The target is the selenium-dependent hydroxylase accessory protein YqeC from Eubacteriales, possibly a single domain of it.

Target sequence: MIWIYKEDRLWEMPSMTDALELKHGCPVISAAGAGGKTTTLHRLAEEFVRQGQRVIVTTTTHIIEEDEPCFLRAVPEGSAPAALPQMQAAAQAFSDLVRDRLDRFGQVWTGMPVSGGKLGSLPALFLDQLWDLEIPVLIEADGARRMPLKVPAAHEPVIHPRTTHVLSVYGLDAVGKMLKGVCFREELAERLLNKNRTERVTAEDIALLASSAEAGRKGCPEQAAYTVVLNKADTDKRREDALAICRELQDRGCGRVIITSVITSGAGRMQDREL

Starting minibinder sequence: MRALREAFGEELADVAVEEYRYQKREGAEYPQIYAAYQVLERFGPDAYDRFALFLRENPDVLDLFAEDDR

Here is the predicted structure of the unmutated complex.
């Protein structure tokens, strides 16, 4: 289920791509903020593929490497850098492998190997091959340790300059819980929210984080569309909390919000749970 | 570090070592590749080719710099 906030109400939307108004072109979508970014990117990628489009998913930080054939490691040749013509040939070979995944599966998830079963950022020589394909690119731009709230560190997020859309993701499951249990970098959040970490999270707190240039808006290019994503709207209470957050966001000049919920009961296909 | 600074100057050496240390802390399996690409982006292809050759001839040099920065 997908909703948008408009005219003081939640309006159901058929898809996330409709809610984002992604009709044409080659959007570059960077997801930042809290936990649920990878699930959000999974949904977007599936929507693009279902619509007959091809899509690339990558990261400027880390993503978990899943055991799926659409995942592709960009492995350099050898332990030391080769001469530039050989590295350029490796980037071309990488591009060919990307095209193969796109032809077979409609999507590719890619990065360089990182310890702990993860993929990391692509060096520019490899990444620049992907722009030439002129298809949508989705980028996970920071980590969240699976917490529903986050305040970025000084070096976070890493928003690629080609980004056309920034999604700042927050979990509705944080509302009513103590800050220290639900916020990555809770010490930074204490300052931004002017709260003790043992106090409970409110709708206003999430709106404050999501609208702040030191948090949700941090690193968002002026030319990029900024959207807040409120995930885990699985209950009537959470949807009421989402509406309260949207009202606070609108008062703060952040009127573009998407609310998401997993498909529950009987499905066996829960996009947020495949990871 | 001295050999890298002598061959390439302080600015290039600092950029390469800083990137190498960052990527190694982040768990990259190939932190030297990221360092070489930073050299390419900041200093161009001639600097890259000289730096890449230097790393192939001196495979331990970036690891020594990482240890010094602990």
């Amino acid at each position: 289920m997908i909703w948008i906030y408009k005219e003081d109400r939640l309006w159901e939307m058929p898809s996330m791509t409709d809610a984002l108004e992604l009709k044409h072109g080659c959007p570059v979508i960077s997801a930042a903020g809290a936990g649920g970014k990878t699930t959000t990117l999974h949904r977007l990628a599936e929507e693009f593929v279902r619509q007959g489009q091809r899509v690339i998913v990558t990261t400027t930080t880390h993503i978990i490497e899943e055991d799926e054939p659409c995942f592709l490691r960009a492995v350099p040749e050898g332990s030391a850098p080769a001469a530039l013509p050989q590295m350029q040939a490796a980037a071309q070979a990488f591009s060919d492998l990307v095209r193969d995944r796109l032809d077979r599966f409609g999507q590719v998830w890619t990065g360089m190997p990182v310890s702990g079963g993860k993929l990391g950022s692509l060096p520019a020589l490899f990444l620049d091959q992907l722009w030439d394909l002129e298809i949508p690119v989705l980028i996970e731009a920071d980590g969240a340790r699976r917490m529903p709230l986050k305040v970025p560190a000084a070096h976070e997020p890493v928003i690629h300059p080609r980004t056309t859309h920034v999604l700042s993701v927050y979990g509705l499951d944080a509302v009513g819980k103590m800050l220290k249990g639900v916020c990555f970098r809770e010490e930074l959040a204490e300052r931004l929210l002017n709260k003790n970490r043992t106090e409970r999270v409110t709708a206003e707190d999430i709106a404050l984080l999501a609208s702040s240039a030191e948090a949700g808006r941090k690193g968002c290019p002026e030319q990029a569309a900024y959207t807040v994503v409120l995930n885990k709207a699985d209950t009537d209470k959470r949807r009421e909390d989402a509406l309260a957050i949207c009202r606070e966001l609108q008062d703060r000049g952040c009127g573009r919000v998407i609310i998401t919920s997993v498909i529950t009961s009987g499905a066996g296909r829960m996009q947020d749970r495949e990871l | 570090m001295r050999a890298l600074r002598e061959a390439f100057g302080e600015e290039l050496a600092d950029v390469a070592v800083e990137e190498y240390r960052y990527q190694k802390r982040e768990g990259a399996e190939y932190p030297q590749i990221y360092a070489a690409y930073q050299v390419l982006e900041r200093f161009g292809p001639d600097a890259y080719d000289r730096f890449a050759l230097f790393l192939r001839e001196n495979p331990d040099v970036l690891d020594l710099f990482a240890e010094d920065d602990r």

All structures and effects on binding described here are computed predictions, not laboratory measurements.

The first variant changes I to H at position 33, in helix 3 of the binder, where the isoleucine lies against the target's P76, P81 and M87. The mutation is predicted to strengthen binding and is kept. The histidine gives up M87, stays against both prolines and forms a hydrogen bond to the backbone of target G78. A flat ring may suit this proline-rich loop better than a branched side chain does.

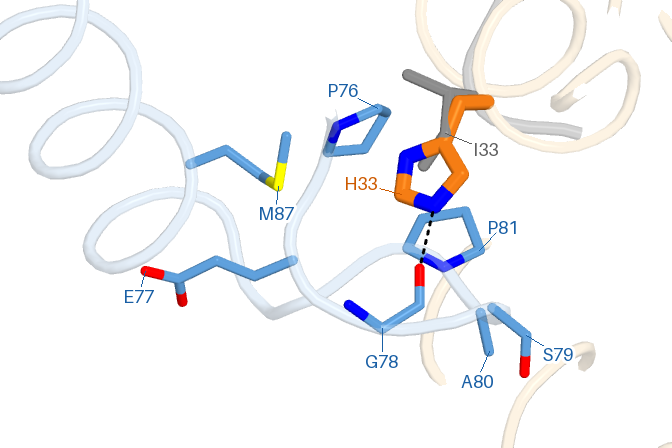
I to H at position 33, with the old side chain in gray, the new one in orange and target residues, including P76, G78 and P81, in blue. These views use one predicted model apiece and draw its polar contacts as dashes; only those that persist from model to model count as bonds in the text.

One turn along the same helix, the next mutation is Y to F at position 37, replacing a tyrosine that touches the target's M87, M112 and P123. This variant comes out ahead in the prediction and becomes the best design so far. The phenylalanine retains M87 and P123 and gains no new partner. A plausible explanation is that these nonpolar surroundings accommodate the ring more readily without its polar hydroxyl.

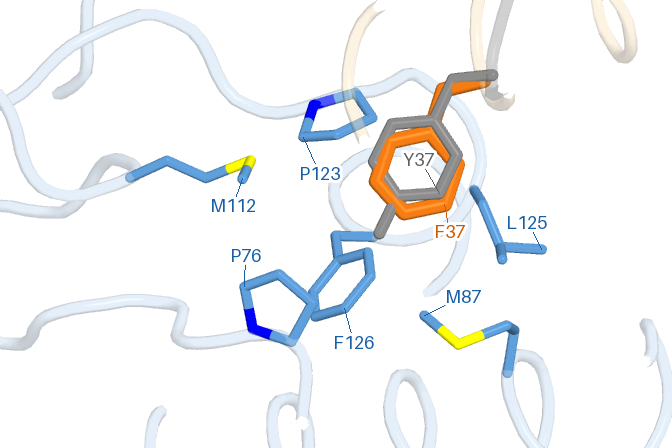
Y to F at position 37, among target residues including M87, M112 and P123.

Next door, A to F at position 36 replaces an alanine that rests on the target's P81. The predicted effect is strongly negative, and the alanine stays. The binder can no longer be placed on the target with confidence, so there are no new contacts to interpret. Helix 3 probably passes too close to P81 here to admit a large ring.

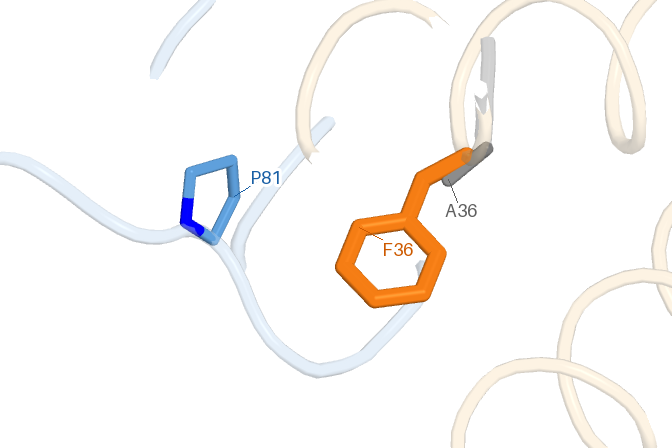
A to F at position 36, beside target P81.

Another variant combines E to K at position 29, L to Y at position 40, E to F at position 41 and D to E at position 49. In the binder, loop residue E29 pairs its backbone with target P113, while L40 and E41 in helix 3 meet target L84 and A124, respectively. Binder D49, in helix 4, hydrogen-bonds to the backbone of target L84. The combination is far inferior by the score and is dropped. No reliable complex emerges. Crowding by the new rings is possible, but no single mutation can be blamed.

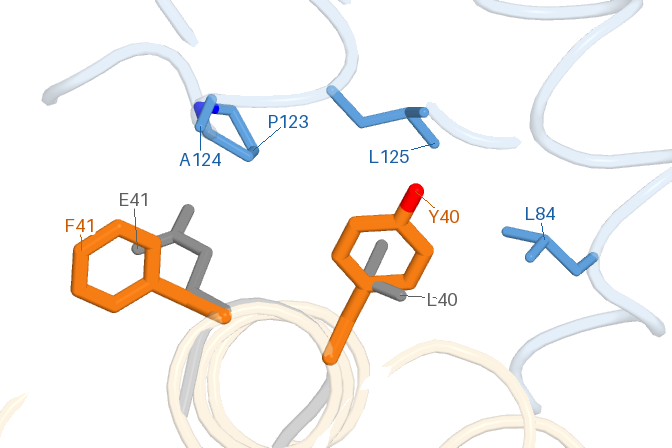
E to F at position 41 and L to Y at position 40, laid onto the earlier design's pose near target L84, A124 and L125.

In helix 2 of the binder, V to T at position 15 alters a residue with no lasting contact with the target. Predicted binding is essentially unchanged, and the valine is retained. The threonine also finds no regular partner, and its similar size probably disturbs the helix little.

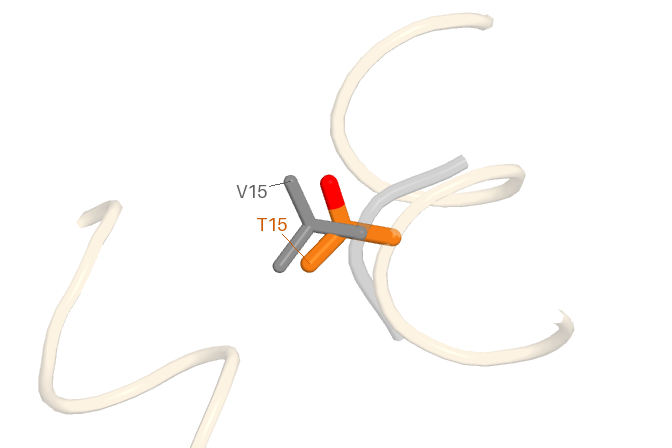
V to T at position 15, with no target residue near enough to be drawn.

The next variant makes the change H to F at position 33, where the histidine sits against the target's P76, A80 and P81. The two designs come out about level in the prediction, so the histidine remains. Phenylalanine keeps those partners and also reaches target S79 and M87. Since its side chain cannot hydrogen-bond to the loop, the tie suggests that ring shape accounts for much of histidine's advantage over isoleucine.

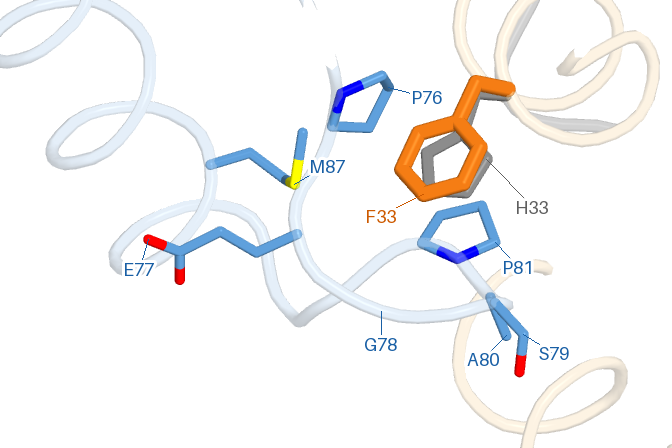
H to F at position 33, with the target's P76 to P81 loop and M87.

Four mutations then come together: Y to W at position 30, H to L at position 33, L to K at position 40 and A to M at position 52. The binder's loop residue Y30 lies against target V75, P76, M112 and P113. Its H33 meets the target's proline-rich loop, its L40 touches target L84, and its A52, in helix 4, touches target P81. The set is predicted to weaken binding greatly and is discarded. The binder's placement becomes uncertain. Added bulk, loss of the ring at position 33 and a charge beside a target leucine could each contribute.

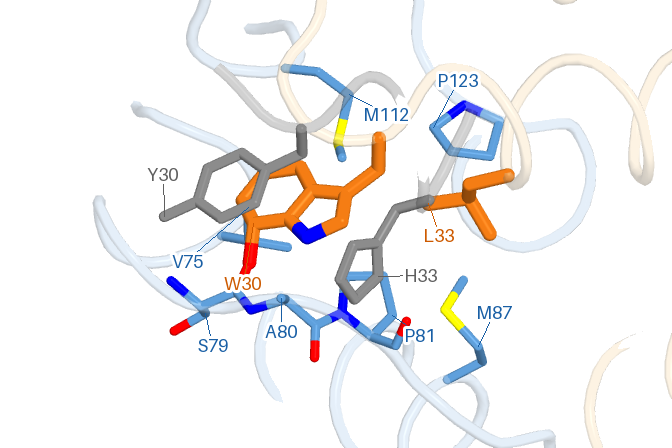
Y to W at position 30 and H to L at position 33, near target V75, P81, M87 and M112.

The following variant carries E to I at position 29, Q to D at position 32, E to D at position 41 and A to L at position 66. Beforehand, binder E29 rests on target P113 and pairs with its backbone, while binder Q32 and E41 hydrogen-bond to the target backbone at S79 and A124, respectively. Binder A66, in helix 5, has no regular target partner. The predicted effect is positive, and all four mutations enter the best design so far.

The new I29 preserves the backbone pairing and spreads across target P113, V114 and S115. Binder D32 trades the bond to S79 for contact with target P81, D41 only grazes target A124, and L66 stays out of the interface. The binder's F37 also gains target P76 and M112. Isoleucine favors an extended backbone and may suit the pairing with the target's strand, although its contribution cannot be separated from the others.

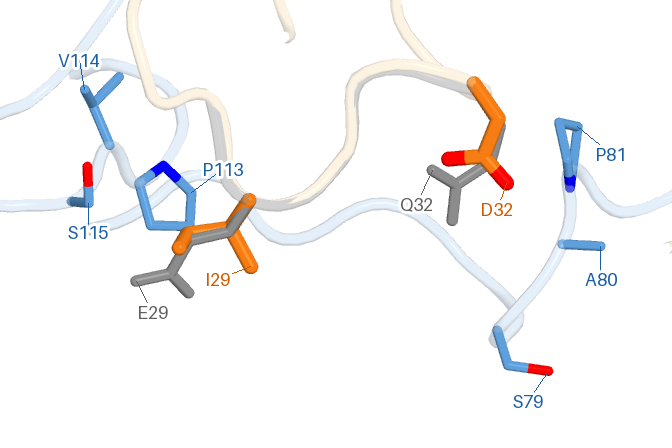
E to I at position 29 and Q to D at position 32, with target S79 to P81 and P113 to S115.

Next come D to E at position 32, H to F at position 33, P to V at position 45 and R to Q at position 56. Binder D32 touches target P81, and H33 now hydrogen-bonds to the backbone of target E77 and G78 as it lies along that loop. In binder helix 4, P45 brushes target L84 and R56 bonds to the backbone of target P81. This variant comes out behind in the prediction and is set aside. The new E32 still meets P81, V45 settles against L84, and F33 reaches target V75, M87 and M112. However, the hydrogen bonds from positions 33 and 56 vanish, and the binder's rings at 30, 33 and 37 all leave target P76. These losses may outweigh the gains.

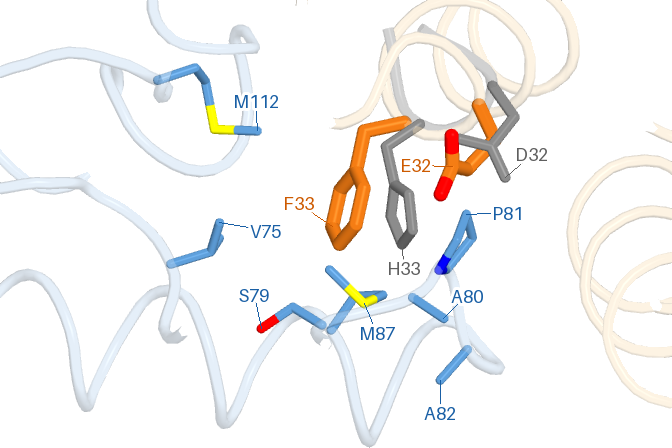
H to F at position 33 and D to E at position 32, near target V75, P81, M87 and M112.

A further variant joins E to Y at position 19, E to R at position 26, H to Y at position 33 and F to Y at position 37. In binder helix 2, E19 has no stable target contact and E26 leans on target H62. Binder H33 bonds to the proline-rich loop, and F37 sits among target P76, M87, M112, P123 and F126. By the score, the result is greatly inferior, and it is not kept. Binder Y19 remains unengaged and R26 still meets H62, but Y33 lacks the histidine's hydrogen bonds, and target P76 again loses the rings at 30, 33 and 37. The restored hydroxyl at position 37 may add to the cost, in line with the earlier comparison there.

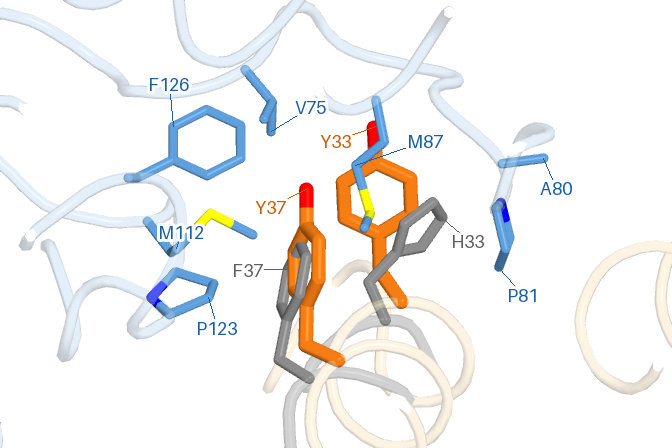
H to Y at position 33 and F to Y at position 37, among target residues including P81, M87, P123 and F126.

The single mutation R to N at position 56 shortens the binder side chain that bonds to the backbone of target P81. It is predicted to weaken binding, so the arginine stays. Asparagine still makes that bond, but elsewhere binder H33 loses its bond to target G78, and F37 parts from target P76 and M112. Perhaps the shorter side chain reaches its partner only by shifting the binder.

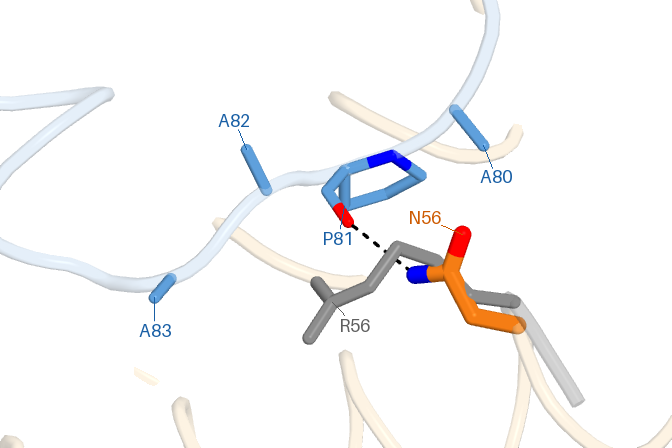
R to N at position 56, beside target A80 to A83.

Another combination is E to S at position 26, Y to L at position 34, F to M at position 37 and L to F at position 40. Binder E26 touches target H62, while Y34 lies on target M112 and S121 and bonds to the latter's backbone. Binder F37 occupies the nonpolar patch around target M87, and L40 meets target L84 and L125. The variant falls far behind in the prediction and is rejected. Its S26 scarcely reaches H62, L34 loses S121, and M37 misses target P76 and M112, although F40 keeps the leucine's partners. Removing the rings at 34 and 37 is a likely cause, but neither change is tested alone.

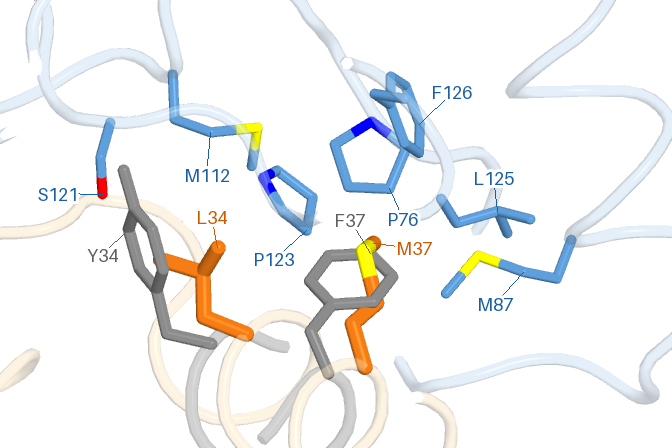
F to M at position 37 and Y to L at position 34, near target M87, M112, S121 and P123.

The next set is H to R at position 33, Y to F at position 34, A to E at position 36 and R to L at position 56. The binder's H33 bonds to the target backbone at E77 and G78, its Y34 at S121 and its R56 at P81, the proline against which binder A36 fits. A large negative effect is predicted, and none of these mutations is adopted. No dependable arrangement of the two proteins is found. Neither F34 nor L56 can form its predecessor's side-chain hydrogen bond, and a glutamate may crowd P81.

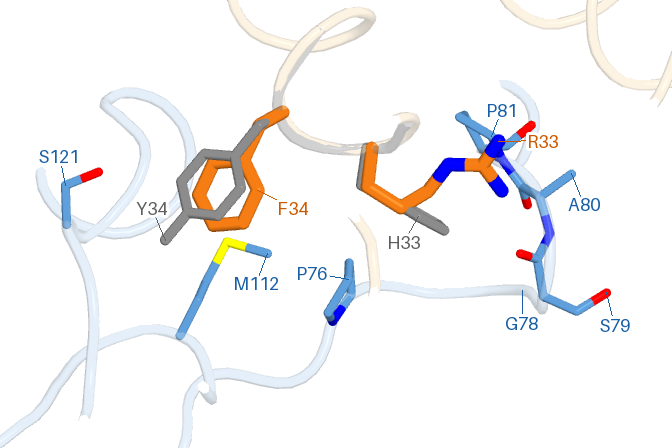
H to R at position 33 and Y to F at position 34, laid onto the earlier design's pose near target P76, P81, M112 and S121.

A different variant brings together I to M at position 29, H to Y at position 33, Y to D at position 34 and F to N at position 37. Binder I29 runs along target P113 to S115, H33 lies against the proline-rich loop, and Y34 and F37 both touch target M112, among other partners. These mutations are predicted to weaken binding sharply and are not retained. The modelled complex is too uncertain to show new contacts. Small polar side chains at 34 and 37 would probably cover this largely nonpolar surface poorly, though the other changes may also matter.

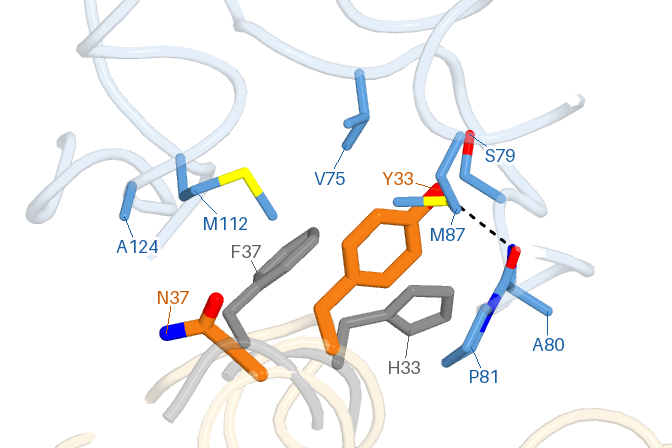
H to Y at position 33 and F to N at position 37, near target V75, P81, M87 and M112.

The best design overall carries E to I at position 29, Q to D at position 32, I to H at position 33, Y to F at position 37, E to D at position 41 and A to L at position 66. It is far superior to the starting design by the score, and its interface is predicted with confidence.

Final sequence: MRALREAFGEELADVAVEEYRYQKREGAIYPDHYAAFQVLDRFGPDAYDRFALFLRENPDVLDLFLEDDR

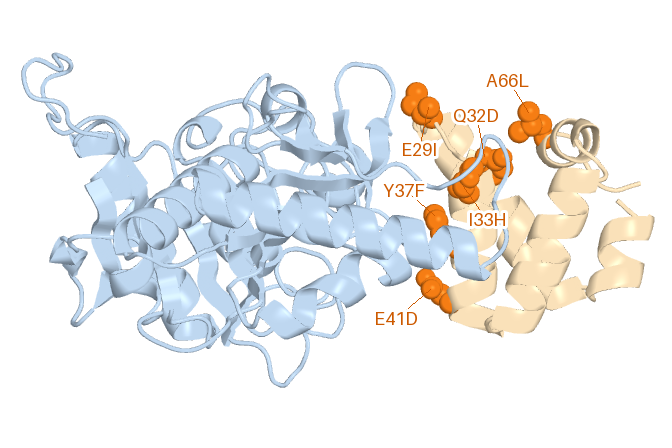
The whole final complex, with the target in pale blue, the binder in pale orange and the side chains that differ from the start as orange spheres.

The predictions favor a binder that presents a cluster of rings to the target's prolines and methionines. In the best design these are tyrosine at 30, histidine at 33, a tyrosine at 34 that bonds to target S121, and phenylalanine in preference to tyrosine at 37. Phenylalanine at 33 does about as well when introduced alone. Around this cluster, the predictions favor a small residue at 36 and the long reach of arginine at 56, both facing target P81. With less direct evidence, they also support backbone pairing through positions 27 and 29, isoleucine at 29, and leucine at 40 against target L84, which binder Y48 and D49 also hold. They disfavor bulk at 36, a shortened side chain at 56, and combinations that strip the rings from 34 and 37 or draw the cluster away from target P76.